# Fitting a helical minibinder to an XRE family regulator

How can a small protein cover an oily surface while also satisfying the polar groups around it? That is the problem posed by this site on an XRE family transcriptional regulator from Lachnospiraceae, where leucines and phenylalanines lie among serines, asparagines and charged side chains. Every structure here is a model, and every effect on binding is a computational judgment of the modelled interface, not a measurement.

The target sequence, possibly one domain of the protein: MNNELIAKRLKELRKSFEYTQEFVASYLNIGRQAYSHYETGRNAPTTDTLYKLASLYHIPVNDLLKLLSPHPQETYTTPESNNIASNMLSDFLDYLGNPDNEKKLKMLNRKEKELLFCFEKISTKDQDDILEFIKIKARKK

The starting binder, 63 residues forming two helices joined by a loop: SESVVMRLLRVARRMLQELFAQAARIGSPEERRAAFRRLRSLRRRLDRLMRRGRAQDAAEAAQ

The predicted pose of the binder on its target:
């Protein structure tokens, strides 16, 4: 019974990445049926297996290990915060994919490119604060 | 050498990985599925941009 949460989570992760059971089993160097037993809860994955799965899914292994504890702990993410961050990433990809911005980025030196990227990631309020600080420094020259 | 766009795309990839990890912690199954659907779409866009950027870097290195 304590395998139910990990089994459910492994199935959710695999389906989210659109992997087949055969693909994941191949990655773990085990048979598909052996892997299927992890997703039904029949068998508990070893710690070594969980490390490999965490690597496959690009998550911290502790996100999987904590599901094996007698009192599994969940730290929940609000859907709104994830949606907002996803929209920010979408805007960033639009910026990087735009040929006009690519041309501008080639004309900037390394320090300027890093400044531009960091500046566009922060809040409007923080942008304003940083601009004011830069203006103060520029006056002394 | 690696272009600035490729460096920034690698930053975008780290951001995407974090968003997948956060989405796994959404409590509602319906909202979690929706988040993963959005994130898979972003992963496909990112992968296309990275392939294009690698091809452009390889072409410039061959000149």
């Amino acid at each position: 019974m304590n395998n139910e949460l990990i089994a459910k989570r492994l199935k959710e992760l695999r389906k989210s990445f659109e992997y087949t059971q055969e693909f994941v089993a191949s990655y773990l160097n085990i048979g598909r049926q052996a892997y299927s037993h992890y997703e039904t809860g029949r068998n508990a994955p070893t710690t070594d297996t969980l490390y490999k799965l965490a690597s496959l899914y690009h998550i911290p292994v502790n996100d999987l290990l904590k599901l094996l504890s007698p009192h599994p702990q969940e730290t929940y993410t609000t859907p709104e915060s994830n949606n907002i961050a996803s929209n920010m990433l979408s805007d960033f990809l639009d910026y990087l994919g735009n040929p006009d911005n690519e041309k501008k980025l080639k004309m900037l030196n390394r320090k300027e490119k890093e400044l531009l990227f960091c500046f566009e990631k922060i809040s409007t309020k923080d942008q304003d604060d940083i601009l004011e600080f830069i203006k103060i420094k520029a006056r002394k020259k | 050498s690696e272009s600035v766009v490729m460096r920034l795309l690698r930053v975008a990839r780290r951001m995407l990985q974090e968003l997948f990890a956060q989405a796994a912690r959404i409590g509602s199954p319906e909202e979690r599925r929706a988040a993963f659907r959005r994130l898979r779409s972003l992963r496909r866009r990112l992968d296309r941009l990275m392939r294009r950027g690698r091809a452009q870097d390889a072409a410039e290195a061959a000149q």

Each trial edits the incumbent, the best design so far, and is compared with it. Edits always refer to binder positions.

## Trial 1: L19H

Against the target, L19H makes for a worse predicted binder. Leu19, in the binder's first helix, rests on target Ala85 and Leu89 and has a backbone hydrogen bond with target Asn82. Histidine keeps these contacts, so the likely cost is a polar ring against a nonpolar patch.

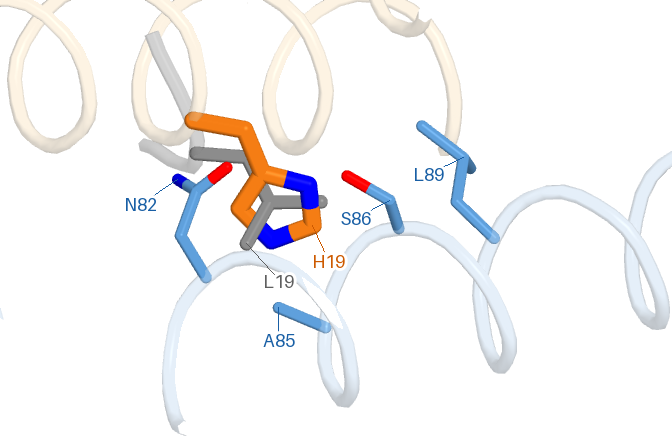
L19H beside target Asn82, Ala85, Ser86 and Leu89, with the old side chain gray, the new one orange and target residues blue. These views use one predicted model apiece and draw its polar contacts as dashes; only those that persist from model to model count as bonds in the text.

## Trial 2: F20Y

On this prediction, F20Y would leave binding about the same. The binder's Phe20 has no consistent contact, whereas tyrosine hydrogen-bonds to target Ser16 and lies against target Phe17. The hydroxyl finds a partner without a clear payoff, and the starting design remains the incumbent.

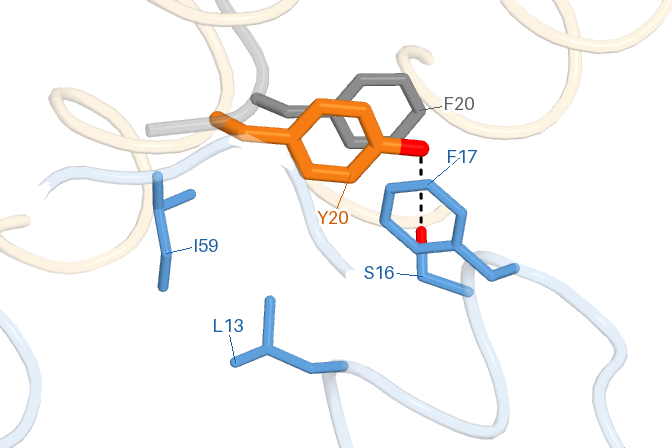
F20Y with target Leu13, Ser16, Phe17 and Ile59.

## Trial 3: I26V and R40T

Together, I26V and R40T decrease the binder's predicted affinity. In the loop, Ile26 covers target Thr77 and Pro79, while the shorter valine only grazes Thr77. In the second helix, threonine loses Arg40's contact with target Ser16. Either loss of reach could be responsible.

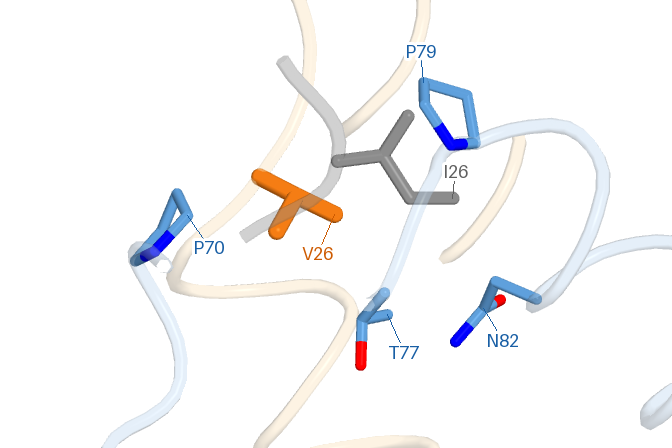
I26V with target Pro70, Thr77, Pro79 and Asn82.

## Trial 4: A12V

The A12V variant is assessed as binding more weakly than the incumbent. Ala12, in the first helix, sits against target Phe92, and valine adds target Leu93. However, binder Met15 loses target Phe92 and binder Leu42 loses target Leu89, suggesting that the added bulk displaces neighbouring side chains.

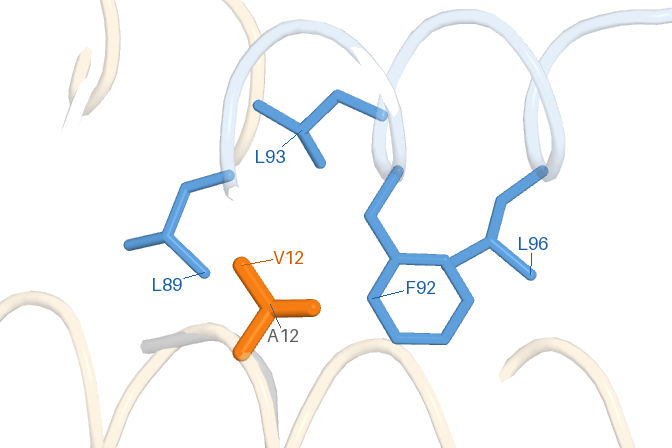
A12V with target Leu89, Phe92, Leu93 and Leu96.

## Trial 5: L49I

At a glance, L49I seems to hurt predicted binding. Both side chains, on the second helix, meet target Leu93 and Gly97, so the contacts offer no explanation. Isoleucine branches closer to the backbone, which may suit a helix less well.

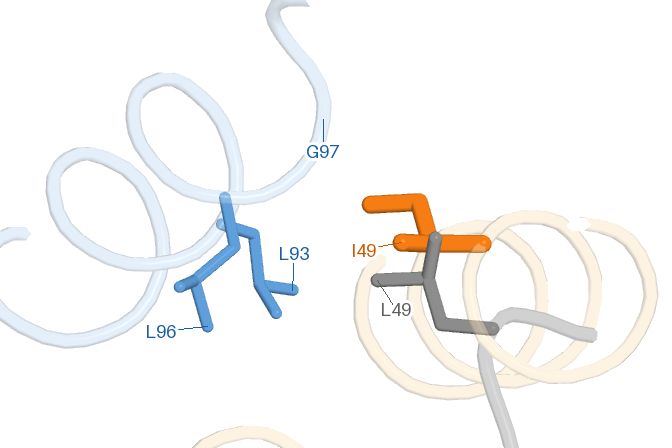
L49I with target Leu93, Leu96 and Gly97.

## Trial 6: I26M, E31Y and A35D

Combining I26M, E31Y and A35D makes for a worse binder in the model. Methionine keeps target Thr77 but trades Pro79 for Asn82, while tyrosine retains Glu31's contact with target Pro79. Aspartate hydrogen-bonds to target Asn82, which Ala35 only brushes, and binder Leu19 loses its backbone bond there. The new bond may merely replace an old one, but no edit can be singled out.

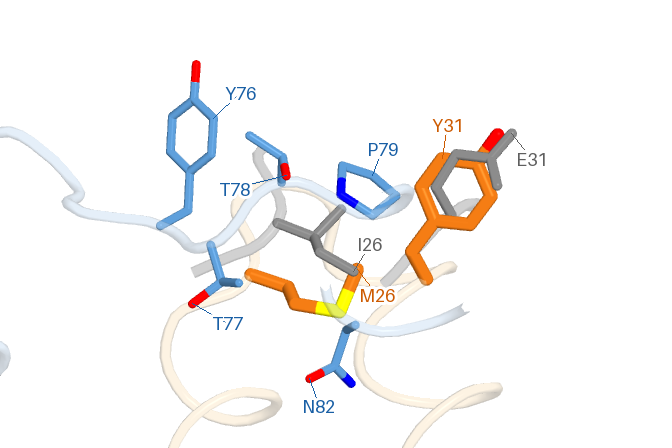
I26M and E31Y with target Tyr76, Thr77, Thr78, Pro79 and Asn82.

## Trial 7: V5D, I26F and R38H

On this prediction, V5D, I26F and R38H would make binding far weaker. The variant cannot be placed reliably on the target, so its contacts are unknown. In the incumbent, Val5 touches target Glu102 and Leu105, Ile26 covers target Thr77 and Pro79, and Arg38 skims target Asn83. An aspartate facing a glutamate and a leucine is a plausible, unproven culprit.

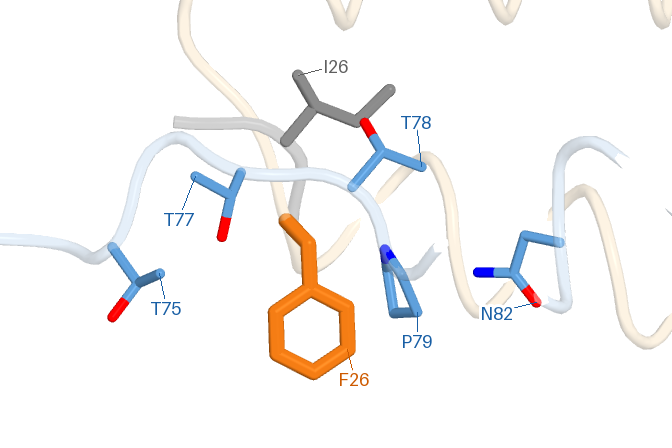
I26F with target Thr75, Thr77, Thr78, Pro79 and Asn82.

## Trial 8: V11I and Q22D

The V11I and Q22D pair barely alters the binder's computed affinity. In the first helix, isoleucine just reaches target Phe119, where Val11 has no lasting contact. Aspartate keeps Gln22's backbone bond with target Thr77 and adds hydrogen bonds to target Thr77 and Asn82. These may only repay the cost of shedding water from a charge. The incumbent stays.

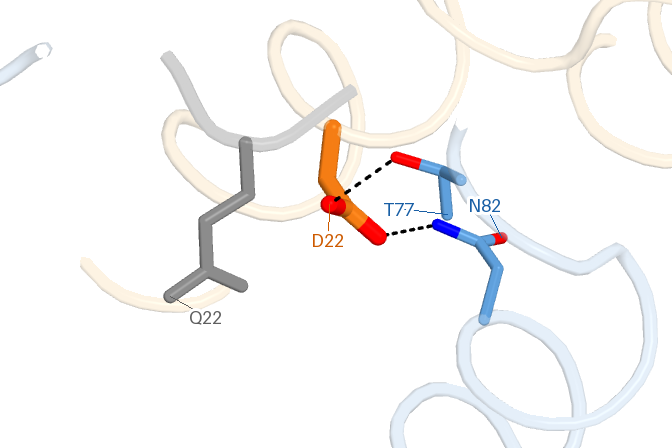
Q22D with target Thr77 and Asn82.

## Trial 9: I26F and G27Q

For the loop variant carrying I26F and G27Q, predicted binding is on par with the incumbent's. Phenylalanine extends Ile26's coverage to target Thr78 and Asn82, while glutamine, like glycine, hardly meets target Tyr76. Neither edit is kept, but the ring is tolerated here, making it a less likely cause of the drop in trial 7.

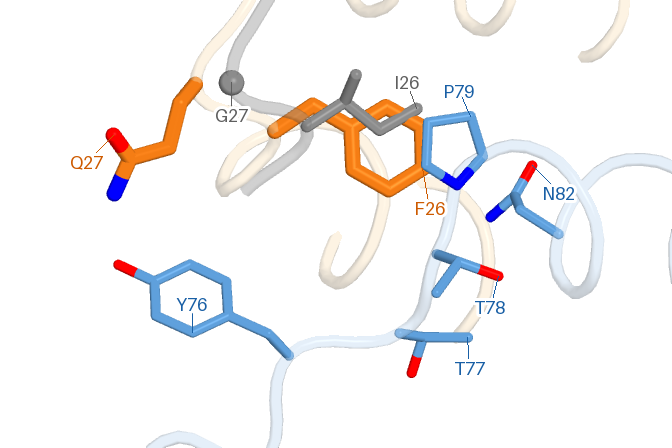
I26F and G27Q with target Tyr76, Thr77, Thr78, Pro79 and Asn82, the old binder overlaid on the new pose.

## Trial 10: L16I

L16I appears to hurt binding in the model. Either side chain touches target Leu89, but binder Val4 loses target Lys113 and binder Met15 loses target Phe92. Branching near the backbone may nudge the first helix out of position.

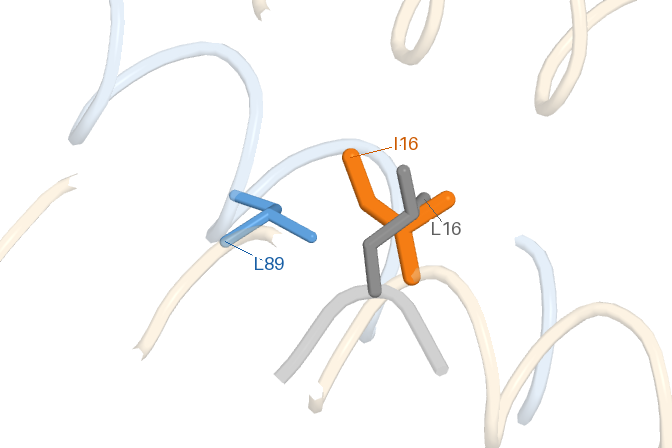
L16I with target Leu89.

## Trial 11: M15Y, R32I and L42F

Against the target, M15Y, R32I and L42F make for a far worse predicted binder. No dependable pose emerges. In the incumbent, Met15 and Leu42 share target Leu89, and Arg32 forms a salt bridge with target Glu12. Crowding by the new rings, loss of the charge pair, or both could explain the result.

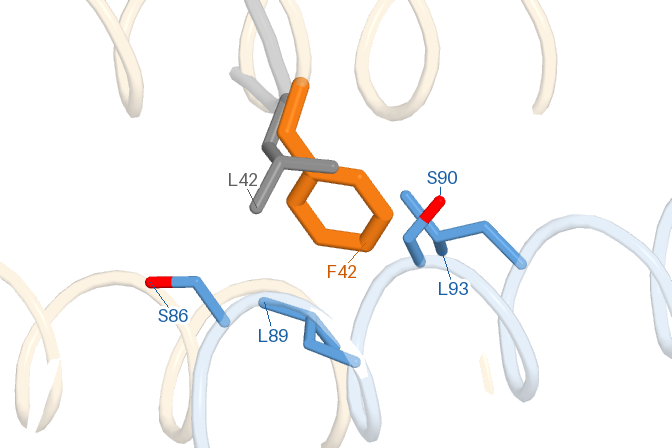
L42F with target Ser86, Leu89, Ser90 and Leu93, the variant overlaid on the earlier design's pose.

## Trial 12: A24L

On this prediction, A24L would make binding stronger. Ala24, late in the first helix, scarcely reaches target Arg9, whereas leucine settles against target Leu13 and Leu67. Binder Arg40 and Arg43 also gain target Phe17 and His58, respectively. Leucine probably covers nonpolar surface that alanine leaves bare. This variant becomes the incumbent.

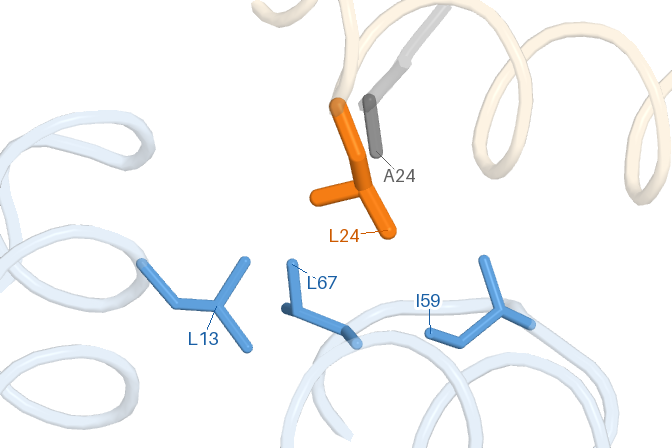
A24L with target Leu13, Ile59 and Leu67.

## Trial 13: A23W and A35G

Within the binder, A23W and A35G decrease the expected affinity. Both alanines lightly touch target Asn82. Tryptophan presses on target Pro79 and Asn82, while glycine loses contact. Backbone hydrogen bonds disappear from binder Leu19 to target Asn82, and from binder Gln22 and Arg25 to target Thr77. The ring may pry this region apart, or glycine may loosen the second helix.

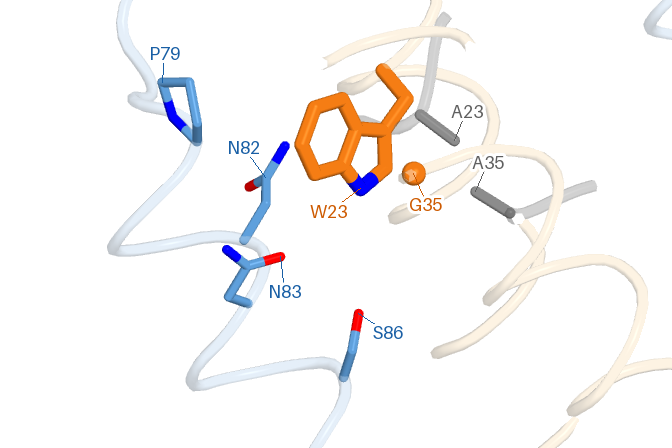
A23W and A35G with target Pro79, Asn82, Asn83 and Ser86.

## Trial 14: L24M

The L24M variant's computed binding is weaker than the incumbent's. Methionine keeps target Leu13 and Leu67 and adds Ile59, so lost partners are not the explanation. Its more flexible chain may cost more to hold still.

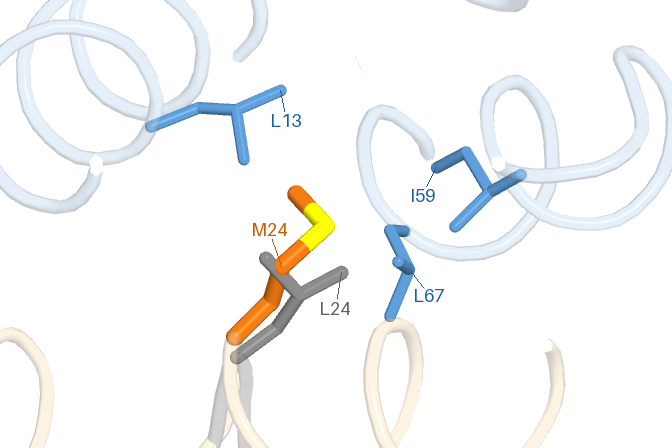
L24M with target Leu13, Ile59 and Leu67.

## Trial 15: R40T

On its own, R40T seems to help predicted binding. The binder's Arg40 now touches target Phe17 and hydrogen-bonds to its backbone. Threonine gives up that bond but nestles against target Ser16 and Phe17, and binder Phe20 gains target Leu13 and Ile59. A compact residue may allow a closer approach. This casts suspicion on I26V in trial 3, although that design lacks Leu24. R40T joins the incumbent.

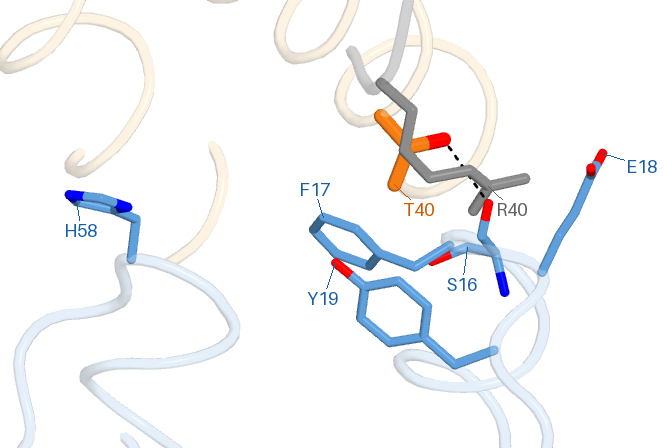
R40T with target Ser16, Phe17, Glu18, Tyr19 and His58.

## Trial 16: F20Y and P29E

Together, F20Y and P29E make for a better predicted binder. Tyrosine keeps target Leu13 and Phe17, loses Ile59 and hydrogen-bonds to target Ser16. Early in the second helix, Pro29 only skirts target Lys8 and Glu12, whereas glutamate forms a salt bridge with Lys8. F20Y alone is neutral in trial 2, which hints at the charge pair, but its surroundings have since changed. Both edits carry forward.

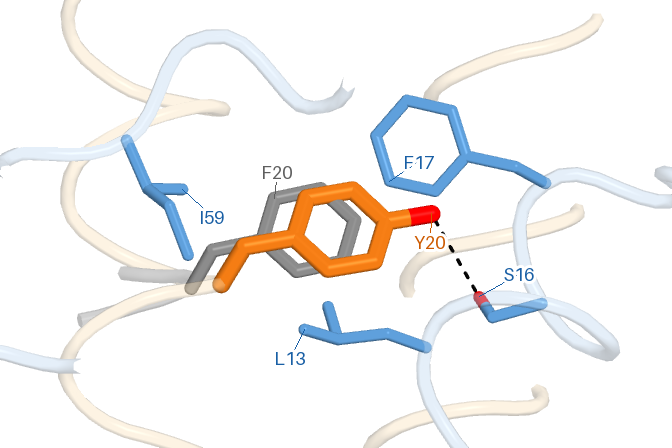
F20Y with target Leu13, Ser16, Phe17 and Ile59.

## Trial 17: Q17N, L39N and R45K

On this prediction, Q17N, L39N and R45K would make binding stronger. Binder Asn17 keeps target His58, and Asn39, like the leucine it replaces, has little contact. Lysine preserves Arg45's packing against target Leu93 and salt bridge with target Asp94, but drops its hydrogen bonds to target Ser90. Binder Arg38 gains a hydrogen bond to target Asn82 as Leu19 loses one. These exchanges do not clearly explain the gain, and all three edits enter the incumbent.

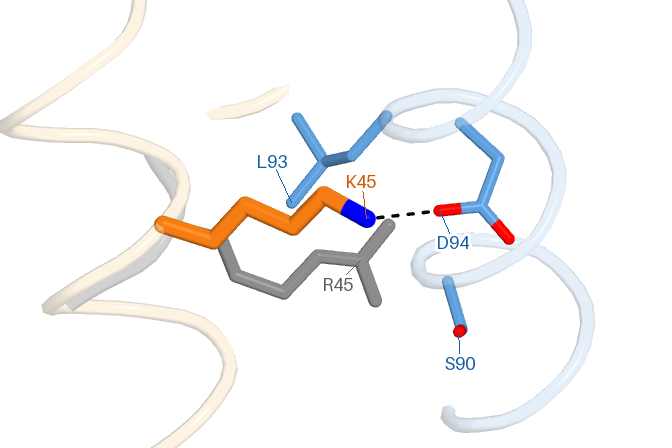
R45K with target Ser90, Leu93 and Asp94.

## Trial 18: L8Y, E31D and F36I

The combination of L8Y, E31D and F36I decreases the modelled affinity. Tyrosine keeps Leu8's partners, target Phe92, Leu96 and Leu105, but brings a hydroxyl to an oily patch. Aspartate retains target Pro79. Isoleucine loses Phe36's contact with target Leu13 and its backbone bond with target Ser16, and binder Tyr20 and Thr40 also stop hydrogen-bonding to that serine. This unravelling may be the cost, though no edit is isolated.

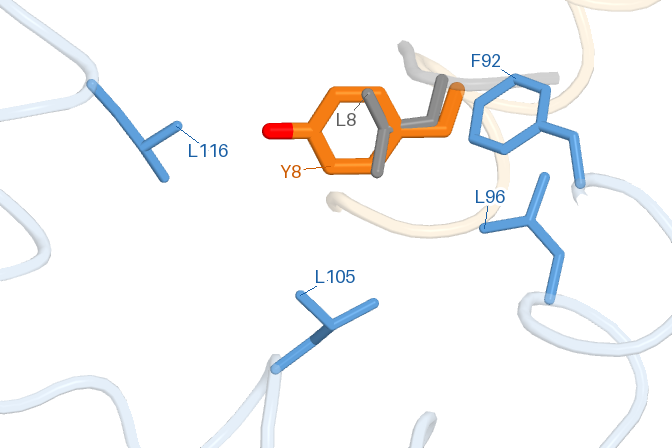
L8Y with target Phe92, Leu96, Leu105 and Leu116.

## The resulting design

The best design comes from trial 17 and carries Q17N, F20Y, A24L, P29E, L39N, R40T and R45K. It is predicted to bind far better than the start, with a confidently modelled interface.

Its sequence: SESVVMRLLRVARRMLNELYAQALRIGSEEERRAAFRRNTSLRRKLDRLMRRGRAQDAAEAAQ

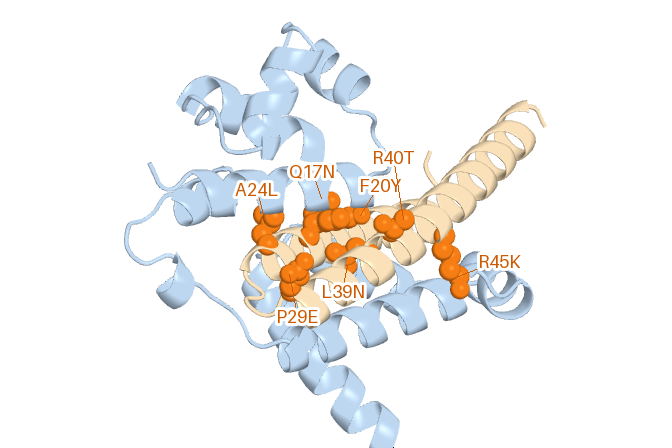
The final complex, with the target pale blue, the binder pale orange and side chains that differ from the start as orange spheres.

## What this target wants

The predictions favor closely fitted nonpolar side chains along target Leu89, Phe92, Leu93 and Leu96, supplied by binder Leu8, Leu9, Ala12, Met15, Leu16, Leu19, Leu42, Leu46 and Leu49. They disfavor valine at 12, isoleucine at 16 or 49, and histidine at 19.

At binder position 24, they prefer leucine to alanine or methionine, although its modelled partners shift from target Leu13 and Leu67 to Arg9 in the final complex. Around target Ser16, they favor a compact threonine at 40, accompanied by aromatic Tyr20 and Phe36.

At the rim, the favored design pairs opposite charges, including binder Arg25, Glu29, Arg32 and Lys45 with target Asp63, Lys8, Glu12 and Asp94, respectively. Combined edits suggest, less firmly, avoiding an acid at binder position 5, rings at 15 and 42, and bulk that disturbs the backbone bonds to target Thr77. Throughout, extra contacts alone are no guarantee of stronger predicted binding.